# Nanobody variants against CutA

The target is the divalent-cation tolerance protein CutA from Verrucomicrobiae, and the binder is a nanobody (VHH). Nothing here is measured: all structures and effects on binding are computed.

Target sequence: MEEASDYSIVWVTAPDLKVAHDLVKEVLALHLAACAKIIPGIESHYWWQSQLESASECQIVFKTRKALMAALGEVIQAHHPYEVPECVSVAMQAGLPSYLQWIDQETDQSPTNA

Starting design: EVQVVESGGGLVQPGGSLRLSCAASGFSFSRLPVFIAWYRQAPGNQHERVAIILHGGTASYRDSVKGRFTISRDNAKNTGYLQMNSLKSEDTAVYYCATFWFDYSGGPTLNEYWGQGTQVTVSS

Folding the sequences together gives this model.
């Protein structure tokens, strides 16, 4: 395993699968992440207007380069239906060299070649 | 009627500077959430993304140009820019401006318009 300090895992919560698919499509079409995983059926518990609420939601997990996190975050902020969407990152500690290289390749692509 | 036109390319010495412009017509940066990106292609290579600036102003750069190039936009003038400083011979390429936005009828569909390219040549 090689050090992966230039890579990041980005967690985004979506209210349902349709929103999750749309956000994933936008991020990947711009090559702001190499891949995304969608985990449906998560249970969220949170405080809202002084009430403890819960919801069934989806968790999106992106893998990308650290340099692209700001742009990824802006896409999420612009297109997410929540006013304050969960969009947080975790630094990657290490990864297989071929996997890290694949992330580099997929985040350097043009959405359409001229 | 939709048009994207690059300008500002040319021949420059190493260490020099150029400013590329990307003028759009037939659509509005002010009315659409347009992303602007600059790509380049040297002979024998694939296109590579040099920089992208999102509607909200967030910019990202290819590692080889970070600190030397600056992408910007003026939505009122419907124009994007790439300021290229400290140019190197490896920056020699045709530079393309691309504009993108998503249309949400039935889900996100990517609209894109490209210019024809402007040549940048860095040589002594």
């Amino acid at each position: 395993m090689e050090e992966a300090s230039d890579y990041s895992i980005v967690w985004v919560t979506a209210p349902d699968l349709k929103v999750a698919h749309d956000l994933v499509k936008e991020v990947l079409a711009l090559h702001l992440a190499a891949c995304a995983k969608i985990i449906p059926g998560i249970e969220s518990h949170y405080w809202w207007q002084s009430q403890l609420e819960s919801a069934s939601e989806c968790q999106i997990v992106f893998k990308t380069r650290k340099a692209l996190m700001a742009a990824l975050g802006e896409v999420i902020q612009a297109h997410h239906p929540y006013e304050v969407p969960e969009c947080v990152s975790v630094a990657m500690q290490a990864g297989l060299p071929s996997y890290l290289q694949w992330i580099d390749q997929e985040t350097d692509q043009s959405p359409t070649n001229a | 009627e939709v048009q994207v036109v690059e300008s500002g390319g040319g021949l420059v010495q190493p260490g020099g500077s150029l400013r590329l412009s990307c003028a759009a017509s037939g659509f509005s940066f002010s009315r659409l959430p347009v992303f602007i990106a600059w790509y380049r292609q040297a002979p024998g290579n694939q296109h590579e993304r040099v920089a992208i600036i999102l509607h909200g102003g967030t910019a990202s750069y290819r590692d080889s140009v970070k600190g030397r190039f600056t992408i910007s936009r003026d939505n009122a003038k419907n124009t994007g820019y790439l300021q290229m400083n400290s140019l190197k011979s490896e920056d020699t390429a045709v530079y393309y401006c691309a504009t993108f936005w998503f249309d949400y009828s039935g889900g996100p569909t990517l609209n894109e318009y490209w210019g024809q390219g402007t040549q940048v040549t860095v040589s002594s």

Numbering runs sequentially along each chain, without an antibody scheme.

The starting design sits mainly against target helices. In CDR2, Leu54 and Thr58 cover target Ala71 and Glu74, Gly56 and Thr58 hydrogen-bond to that glutamate, and Ser60 bonds to the backbone of target Ala67. In CDR3, Phe102, Tyr104 and Pro108 line the target helix from Asp22 to Leu30, with the tyrosine also reaching target His79. Phe35 of CDR1 meets target Leu30, and framework Arg49 and Arg62 add polar contacts.

Each step makes one edit to the parent, the best design up to that point.

## 1. Histidine 55 to proline

This edit is predicted to improve binding and is carried forward. Either residue at this CDR2 position only grazes target Glu74, so direct contact does not explain the gain. Elsewhere, binder Phe35 now meets target Val75 and binder Phe100 meets target Leu30, although binder Tyr39 leaves target Pro111 and binder Asp63 nears the like-charged target Asp6. Proline may hold the loop in a shape that seats well.

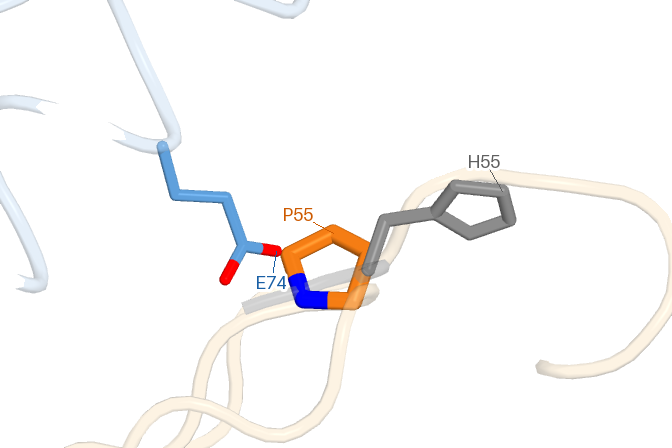
Histidine 55 to proline beside target Glu74, with the old side chain gray, the new one orange and the target blue. Throughout, dashed lines are the polar contacts of just the one model drawn; the text goes by what most predictions agree on, which may be fewer bonds.

## 2. Leucine 54 to tyrosine

Tyrosine here scores far below the parent. The CDR2 leucine lies against target Ala71 and Glu74, whereas the variant cannot be placed reliably. A long, rigid ring probably does not fit so close to the helix.

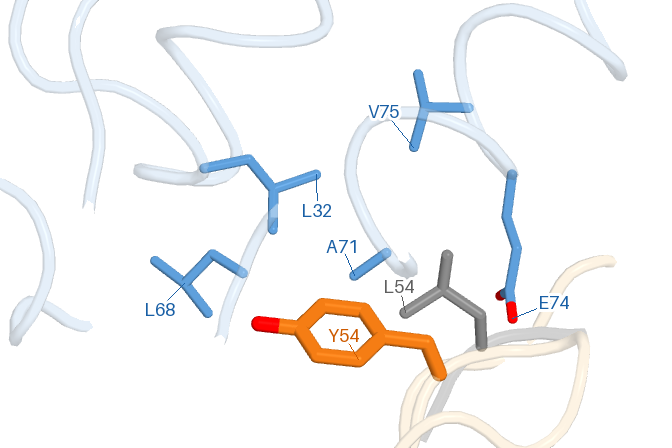
Leucine 54 to tyrosine, with target Leu32, Leu68, Ala71, Glu74 and Val75.

## 3. Glycine 57 to alanine

Adding this methyl group is predicted to impair binding. The CDR2 glycine makes only marginal contact with target Glu74, yet with alanine the binding mode becomes uncertain. The loop may need backbone angles that glycine adopts more easily than other residues.

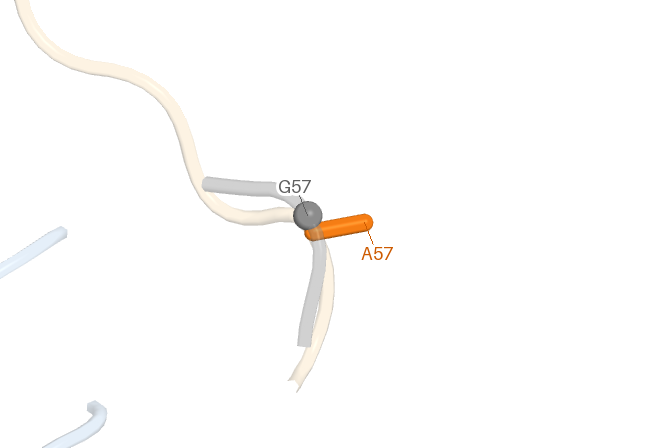
Glycine 57 to alanine, with no target residue near enough to draw.

## 4. Serine 60 to aspartate

Aspartate is predicted to be severely damaging. The CDR2 serine hydrogen-bonds to the backbone of target Ala67, and the variant has no dependable placement. One plausible cause is the cost of pressing a larger, charged group against an uncharged stretch of helix.

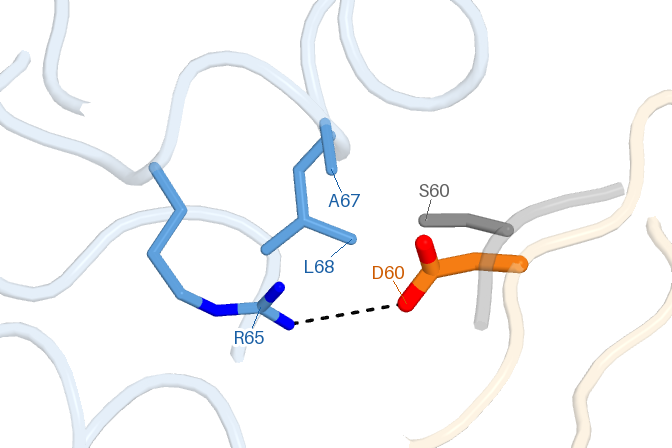
Serine 60 to aspartate, near target Arg65, Ala67 and Leu68.

## 5. Glycine 57 to isoleucine

This variant scores far below the parent. Glycine's faint contact with target Glu74 again gives way to an unresolved complex. The penalty exceeds that of alanine, as would be expected if a branched side chain strains the turn further.

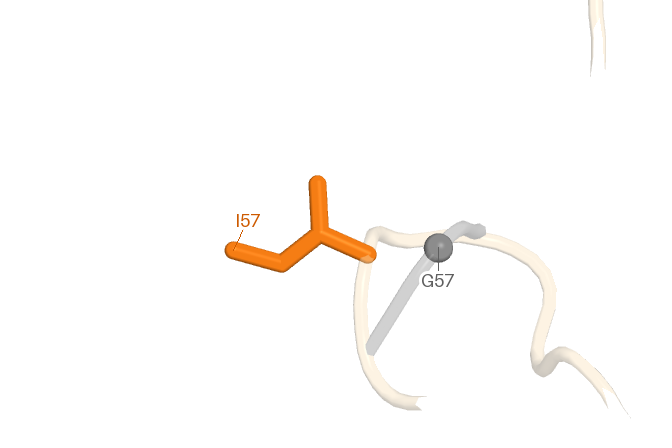
Glycine 57 to isoleucine, with no target residue within drawing range.

## 6. Tyrosine 61 to phenylalanine

The edit is predicted to be tolerated, scoring about level with the parent, which is kept. Both rings sit at the fringe of the interface, just brushing target Ala67. This hydroxyl appears to contribute little.

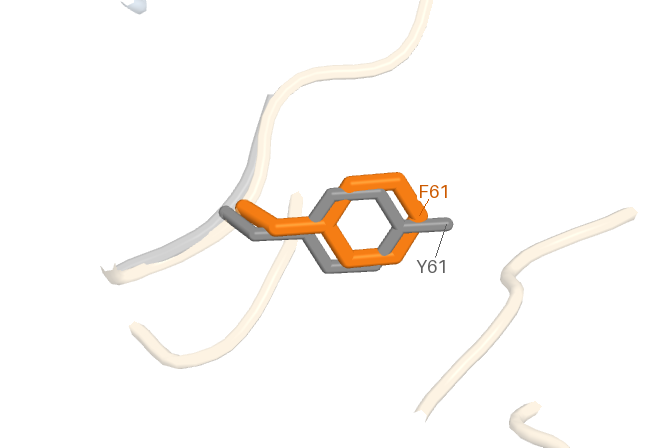
Tyrosine 61 to phenylalanine, with no target residue close enough to show.

## 7. Proline 55 to leucine

Leucine is predicted to destabilize the complex greatly. Proline has little contact with target Glu74 to lose, but without it the binder finds no convincing position. This suggests that the ring's restraint on the backbone matters more than its hydrophobicity.

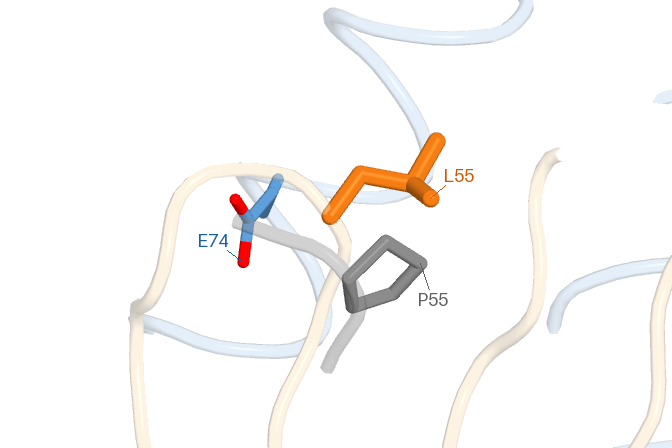
Proline 55 to leucine, beside target Glu74.

## 8. Threonine 58 to valine

This swap is predicted to impair binding sharply. Threonine rests against target Ala70, Ala71 and Glu74 and hydrogen-bonds to the glutamate, while the variant's placement is unreliable. Valine has nearly the same shape, with a methyl in place of the hydroxyl, so the missing polar group is the likely cause.

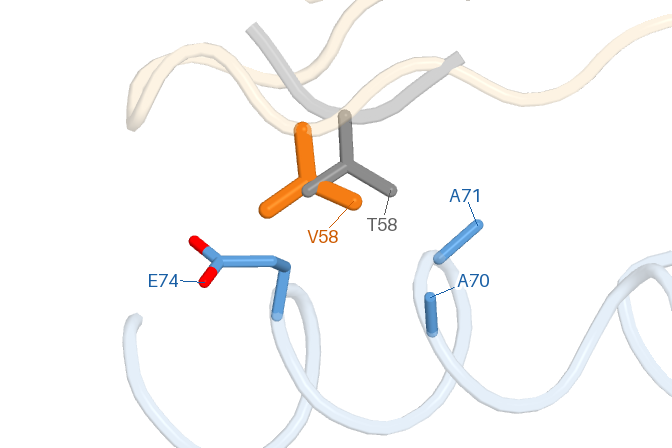
Threonine 58 to valine, against target Ala70, Ala71 and Glu74.

## 9. Proline 108 to tyrosine

The tyrosine variant falls far below the parent. In CDR3, proline nestles against target Asp22, Lys25 and Glu26, and its backbone hydrogen-bonds to the lysine. No clear binding mode remains with tyrosine, which may both loosen the loop and crowd the helix.

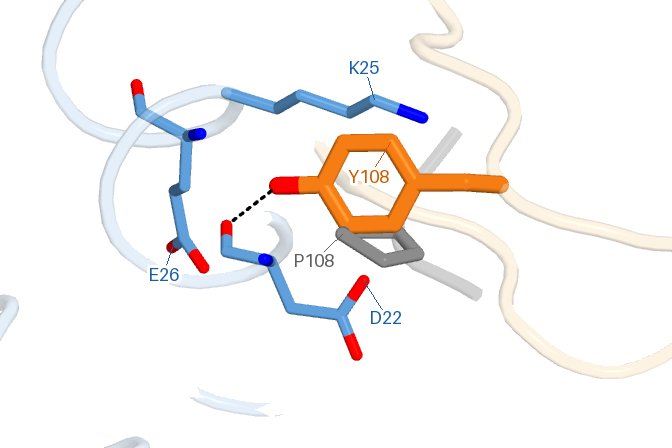
Proline 108 to tyrosine, with target Asp22, Lys25 and Glu26.

## 10. Tyrosine 104 to phenylalanine

Removing this hydroxyl is predicted to be highly damaging. The CDR3 tyrosine lies against target Glu26 and His79 and hydrogen-bonds to both. Phenylalanine cannot make those side-chain bonds, and the modelled complex becomes uncertain. Unlike the hydroxyl of binder Tyr61, this one appears to anchor the interface.

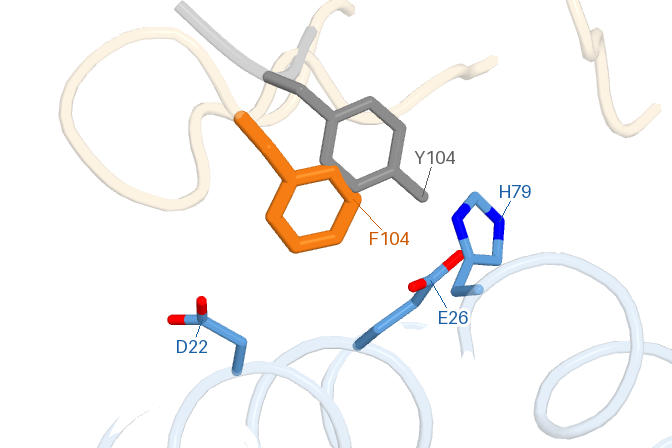
Tyrosine 104 to phenylalanine, with target Asp22, Glu26 and His79.

## 11. Phenylalanine 100 to leucine

Leucine is predicted to be advantageous, and it joins Pro55 in the parent. Phenylalanine contacts target Leu30 and Pro111, while leucine keeps only the latter. Binder Leu110 now reaches target Leu30, and binder Glu112 gains a hydrogen bond to the backbone of target Thr112. The smaller side chain may leave room for the rest of CDR3 to settle.

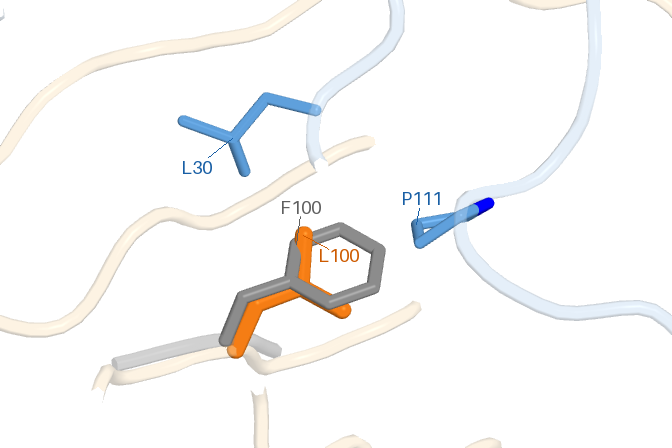
Phenylalanine 100 to leucine, with target Leu30 and Pro111.

## 12. Proline 55 to tryptophan

Tryptophan scores far below the parent. Proline only skims target Glu74, and the much larger ring yields no trustworthy arrangement. As with leucine in step 7, added nonpolar surface seems a poor substitute for a constrained backbone.

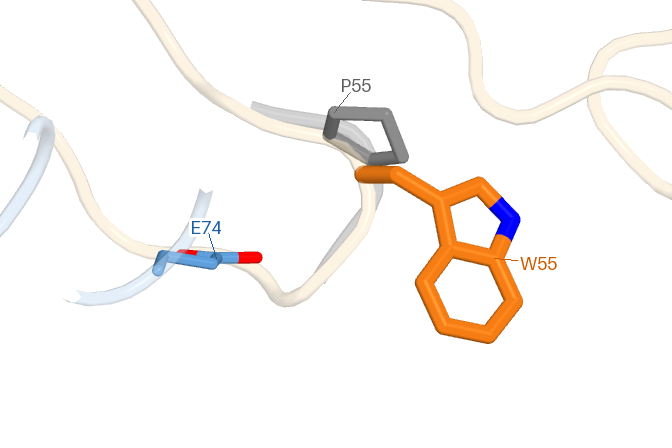
Proline 55 to tryptophan, beside target Glu74.

## 13. Leucine 54 to glycine

Deleting this side chain is predicted to destabilize the complex severely. Leucine's packing against target Ala71 and Glu74 dwindles to a slight touch on the glutamate. Binder Thr58 also loses target Ala71, and binder Leu110 loses target Ala29 and Leu30. New contacts from binder Ser60 to target Leu68 and binder Leu100 to target Leu30 do not compensate. Together with step 2, this points to a site suited to a medium-sized hydrophobic residue.

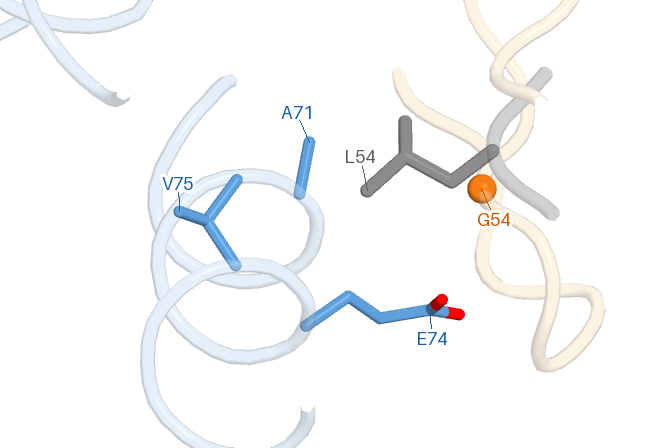
Leucine 54 to glycine, with target Ala71, Glu74 and Val75.

## 14. Glycine 107 to arginine

Arginine is predicted to impair binding greatly. The CDR3 glycine lies just within reach of target Asp22, but no salt bridge can be established because the variant's position is unresolved. Added bulk or lost backbone freedom may outweigh any charge attraction.

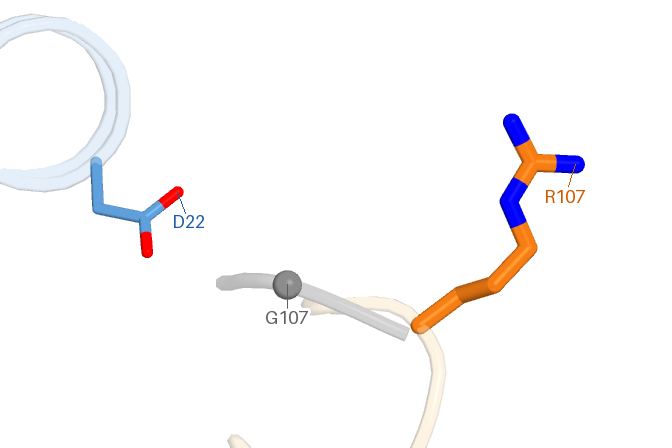
Glycine 107 to arginine near target Asp22, with the variant laid onto the parent's pose.

## 15. Serine 60 to tyrosine

This edit is predicted to be very damaging. Serine sits close enough to bond to the backbone of target Ala67, and with tyrosine the binder has no well-defined placement. Lack of room would account for both this result and that of aspartate.

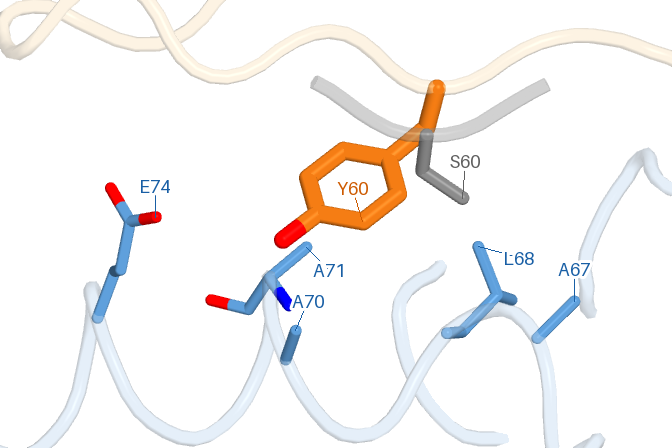
Serine 60 to tyrosine, with target Ala67, Leu68, Ala70, Ala71 and Glu74.

## 16. Tyrosine 104 to glycine

With glycine, the design scores far below the parent. The hydrogen bonds to target Glu26 and His79 disappear, leaving this position without a consistent contact. Binder Leu110 also comes away from target Ala29, Leu30 and Pro111, suggesting that the tyrosine helps hold the wider loop in place.

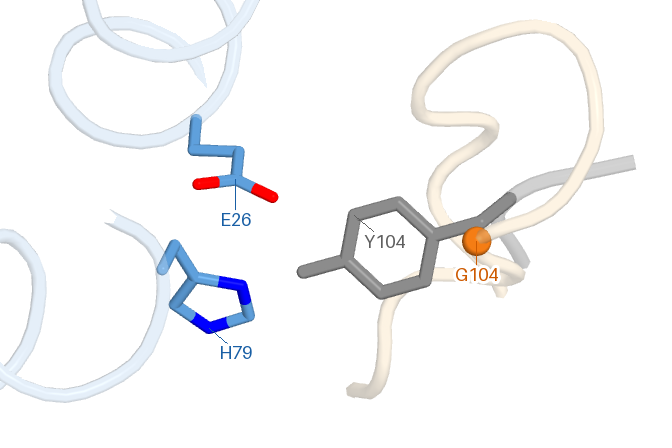
Tyrosine 104 to glycine, with target Glu26 and His79.

## 17. Threonine 58 to tryptophan

Tryptophan is predicted to destabilize the complex strongly. Threonine fits against target Ala70, Ala71 and Glu74, bonding to the glutamate through both backbone and side chain. The variant cannot be positioned with confidence, probably because it lacks the hydroxyl and is too bulky for this close approach.

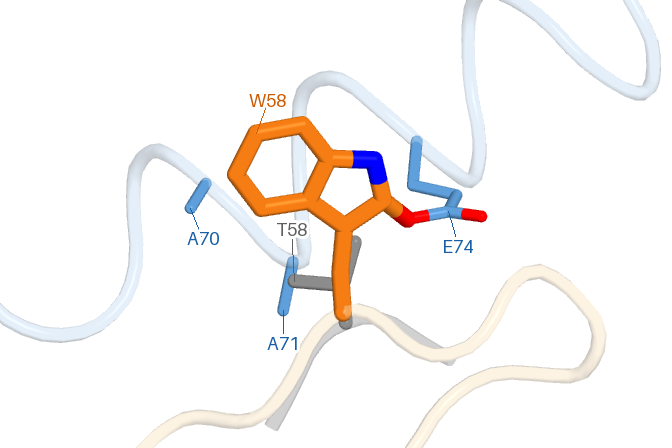
Threonine 58 to tryptophan, against target Ala70, Ala71 and Glu74.

## 18. Phenylalanine 102 to aspartate

The edit is predicted to impair binding severely. The CDR3 ring covers target Glu26, Ala29 and Leu30, and no credible binding mode emerges without it. Aspartate would strip away nonpolar contact and put a negative charge near the glutamate, either of which could explain the drop.

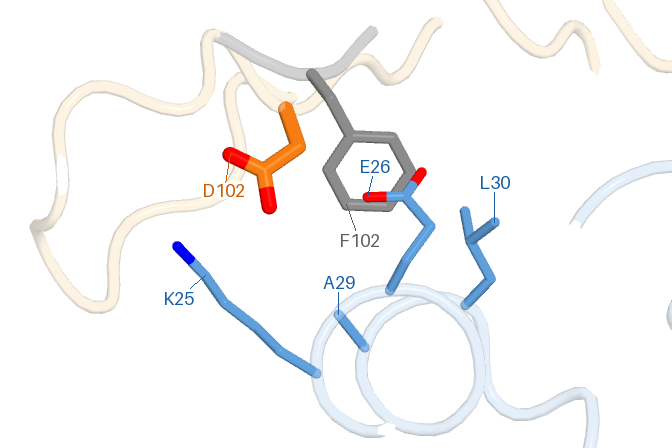
Phenylalanine 102 to aspartate, with target Lys25, Glu26, Ala29 and Leu30.

## 19. Serine 60 to alanine

Alanine is predicted to stabilize the complex and is carried forward. Serine's hydrogen bond to the backbone of target Ala67 gives way to light contact with target Ala67, Leu68 and Ala71. Binder Glu112 also loses its bond to the backbone of target Thr112, so the contacts alone do not explain the gain. Given the aspartate and tyrosine results, small size seems to matter more than hydrogen bonding, and a methyl may be easier to shield from water.

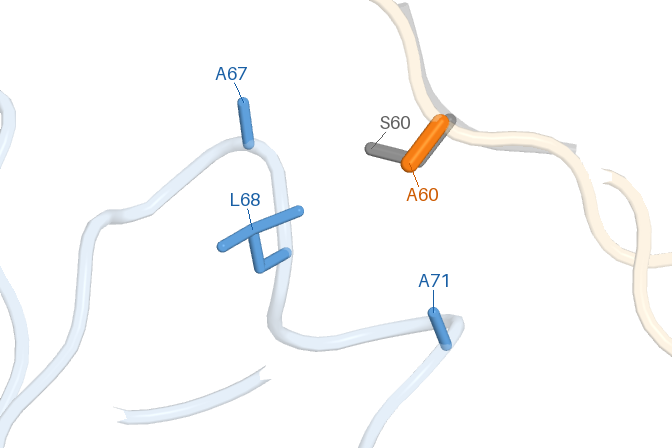
Serine 60 to alanine, with target Ala67, Leu68 and Ala71.

## The top-ranked design

The best design of the series combines histidine 55 to proline, phenylalanine 100 to leucine and serine 60 to alanine. It scores far above the start, although its interface is predicted with only moderate confidence.

Final sequence: EVQVVESGGGLVQPGGSLRLSCAASGFSFSRLPVFIAWYRQAPGNQHERVAIILPGGTAAYRDSVKGRFTISRDNAKNTGYLQMNSLKSEDTAVYYCATLWFDYSGGPTLNEYWGQGTQVTVSS

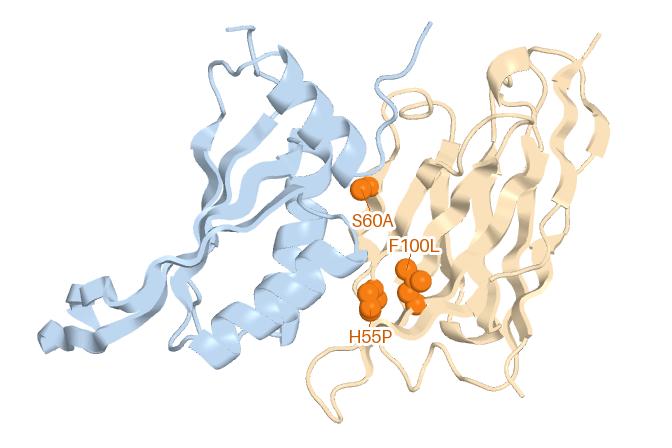
The whole final complex, with the target pale blue, the binder pale orange and the side chains that differ from the start as orange spheres.

## What CutA wants from a binder

The predictions favor a binder that grips two helical patches. Against target Ala70, Ala71 and Glu74, CDR2 does best with a medium-sized hydrophobic residue, Leu54, and a compact hydroxyl-bearing one, Thr58, while its backbone also bonds to the glutamate. Binder Pro55 and Gly57 are preferred despite minimal contact, probably for loop shape, and binder position 60 favors a small, uncharged side chain, best of all alanine among those tried.

Along target Asp22 to Leu30, the favored CDR3 offers a nonpolar ring at Phe102, a compact Pro108, and Tyr104 with its hydroxyl available to target Glu26 and His79. Leucine is preferred to phenylalanine at binder position 100, with binder Phe35 and Leu110 helping to cover target Leu30.

On the binder, the predictions argue against large aromatics at positions 54, 55, 58, 60 and 108, and against aspartate at 60 or 102. They also disfavor removing the Leu54 side chain or the hydroxyls of Thr58 and Tyr104, exchanging Pro55 for leucine, and adding bulk at Gly57 or Gly107, even where an opposite charge lies nearby.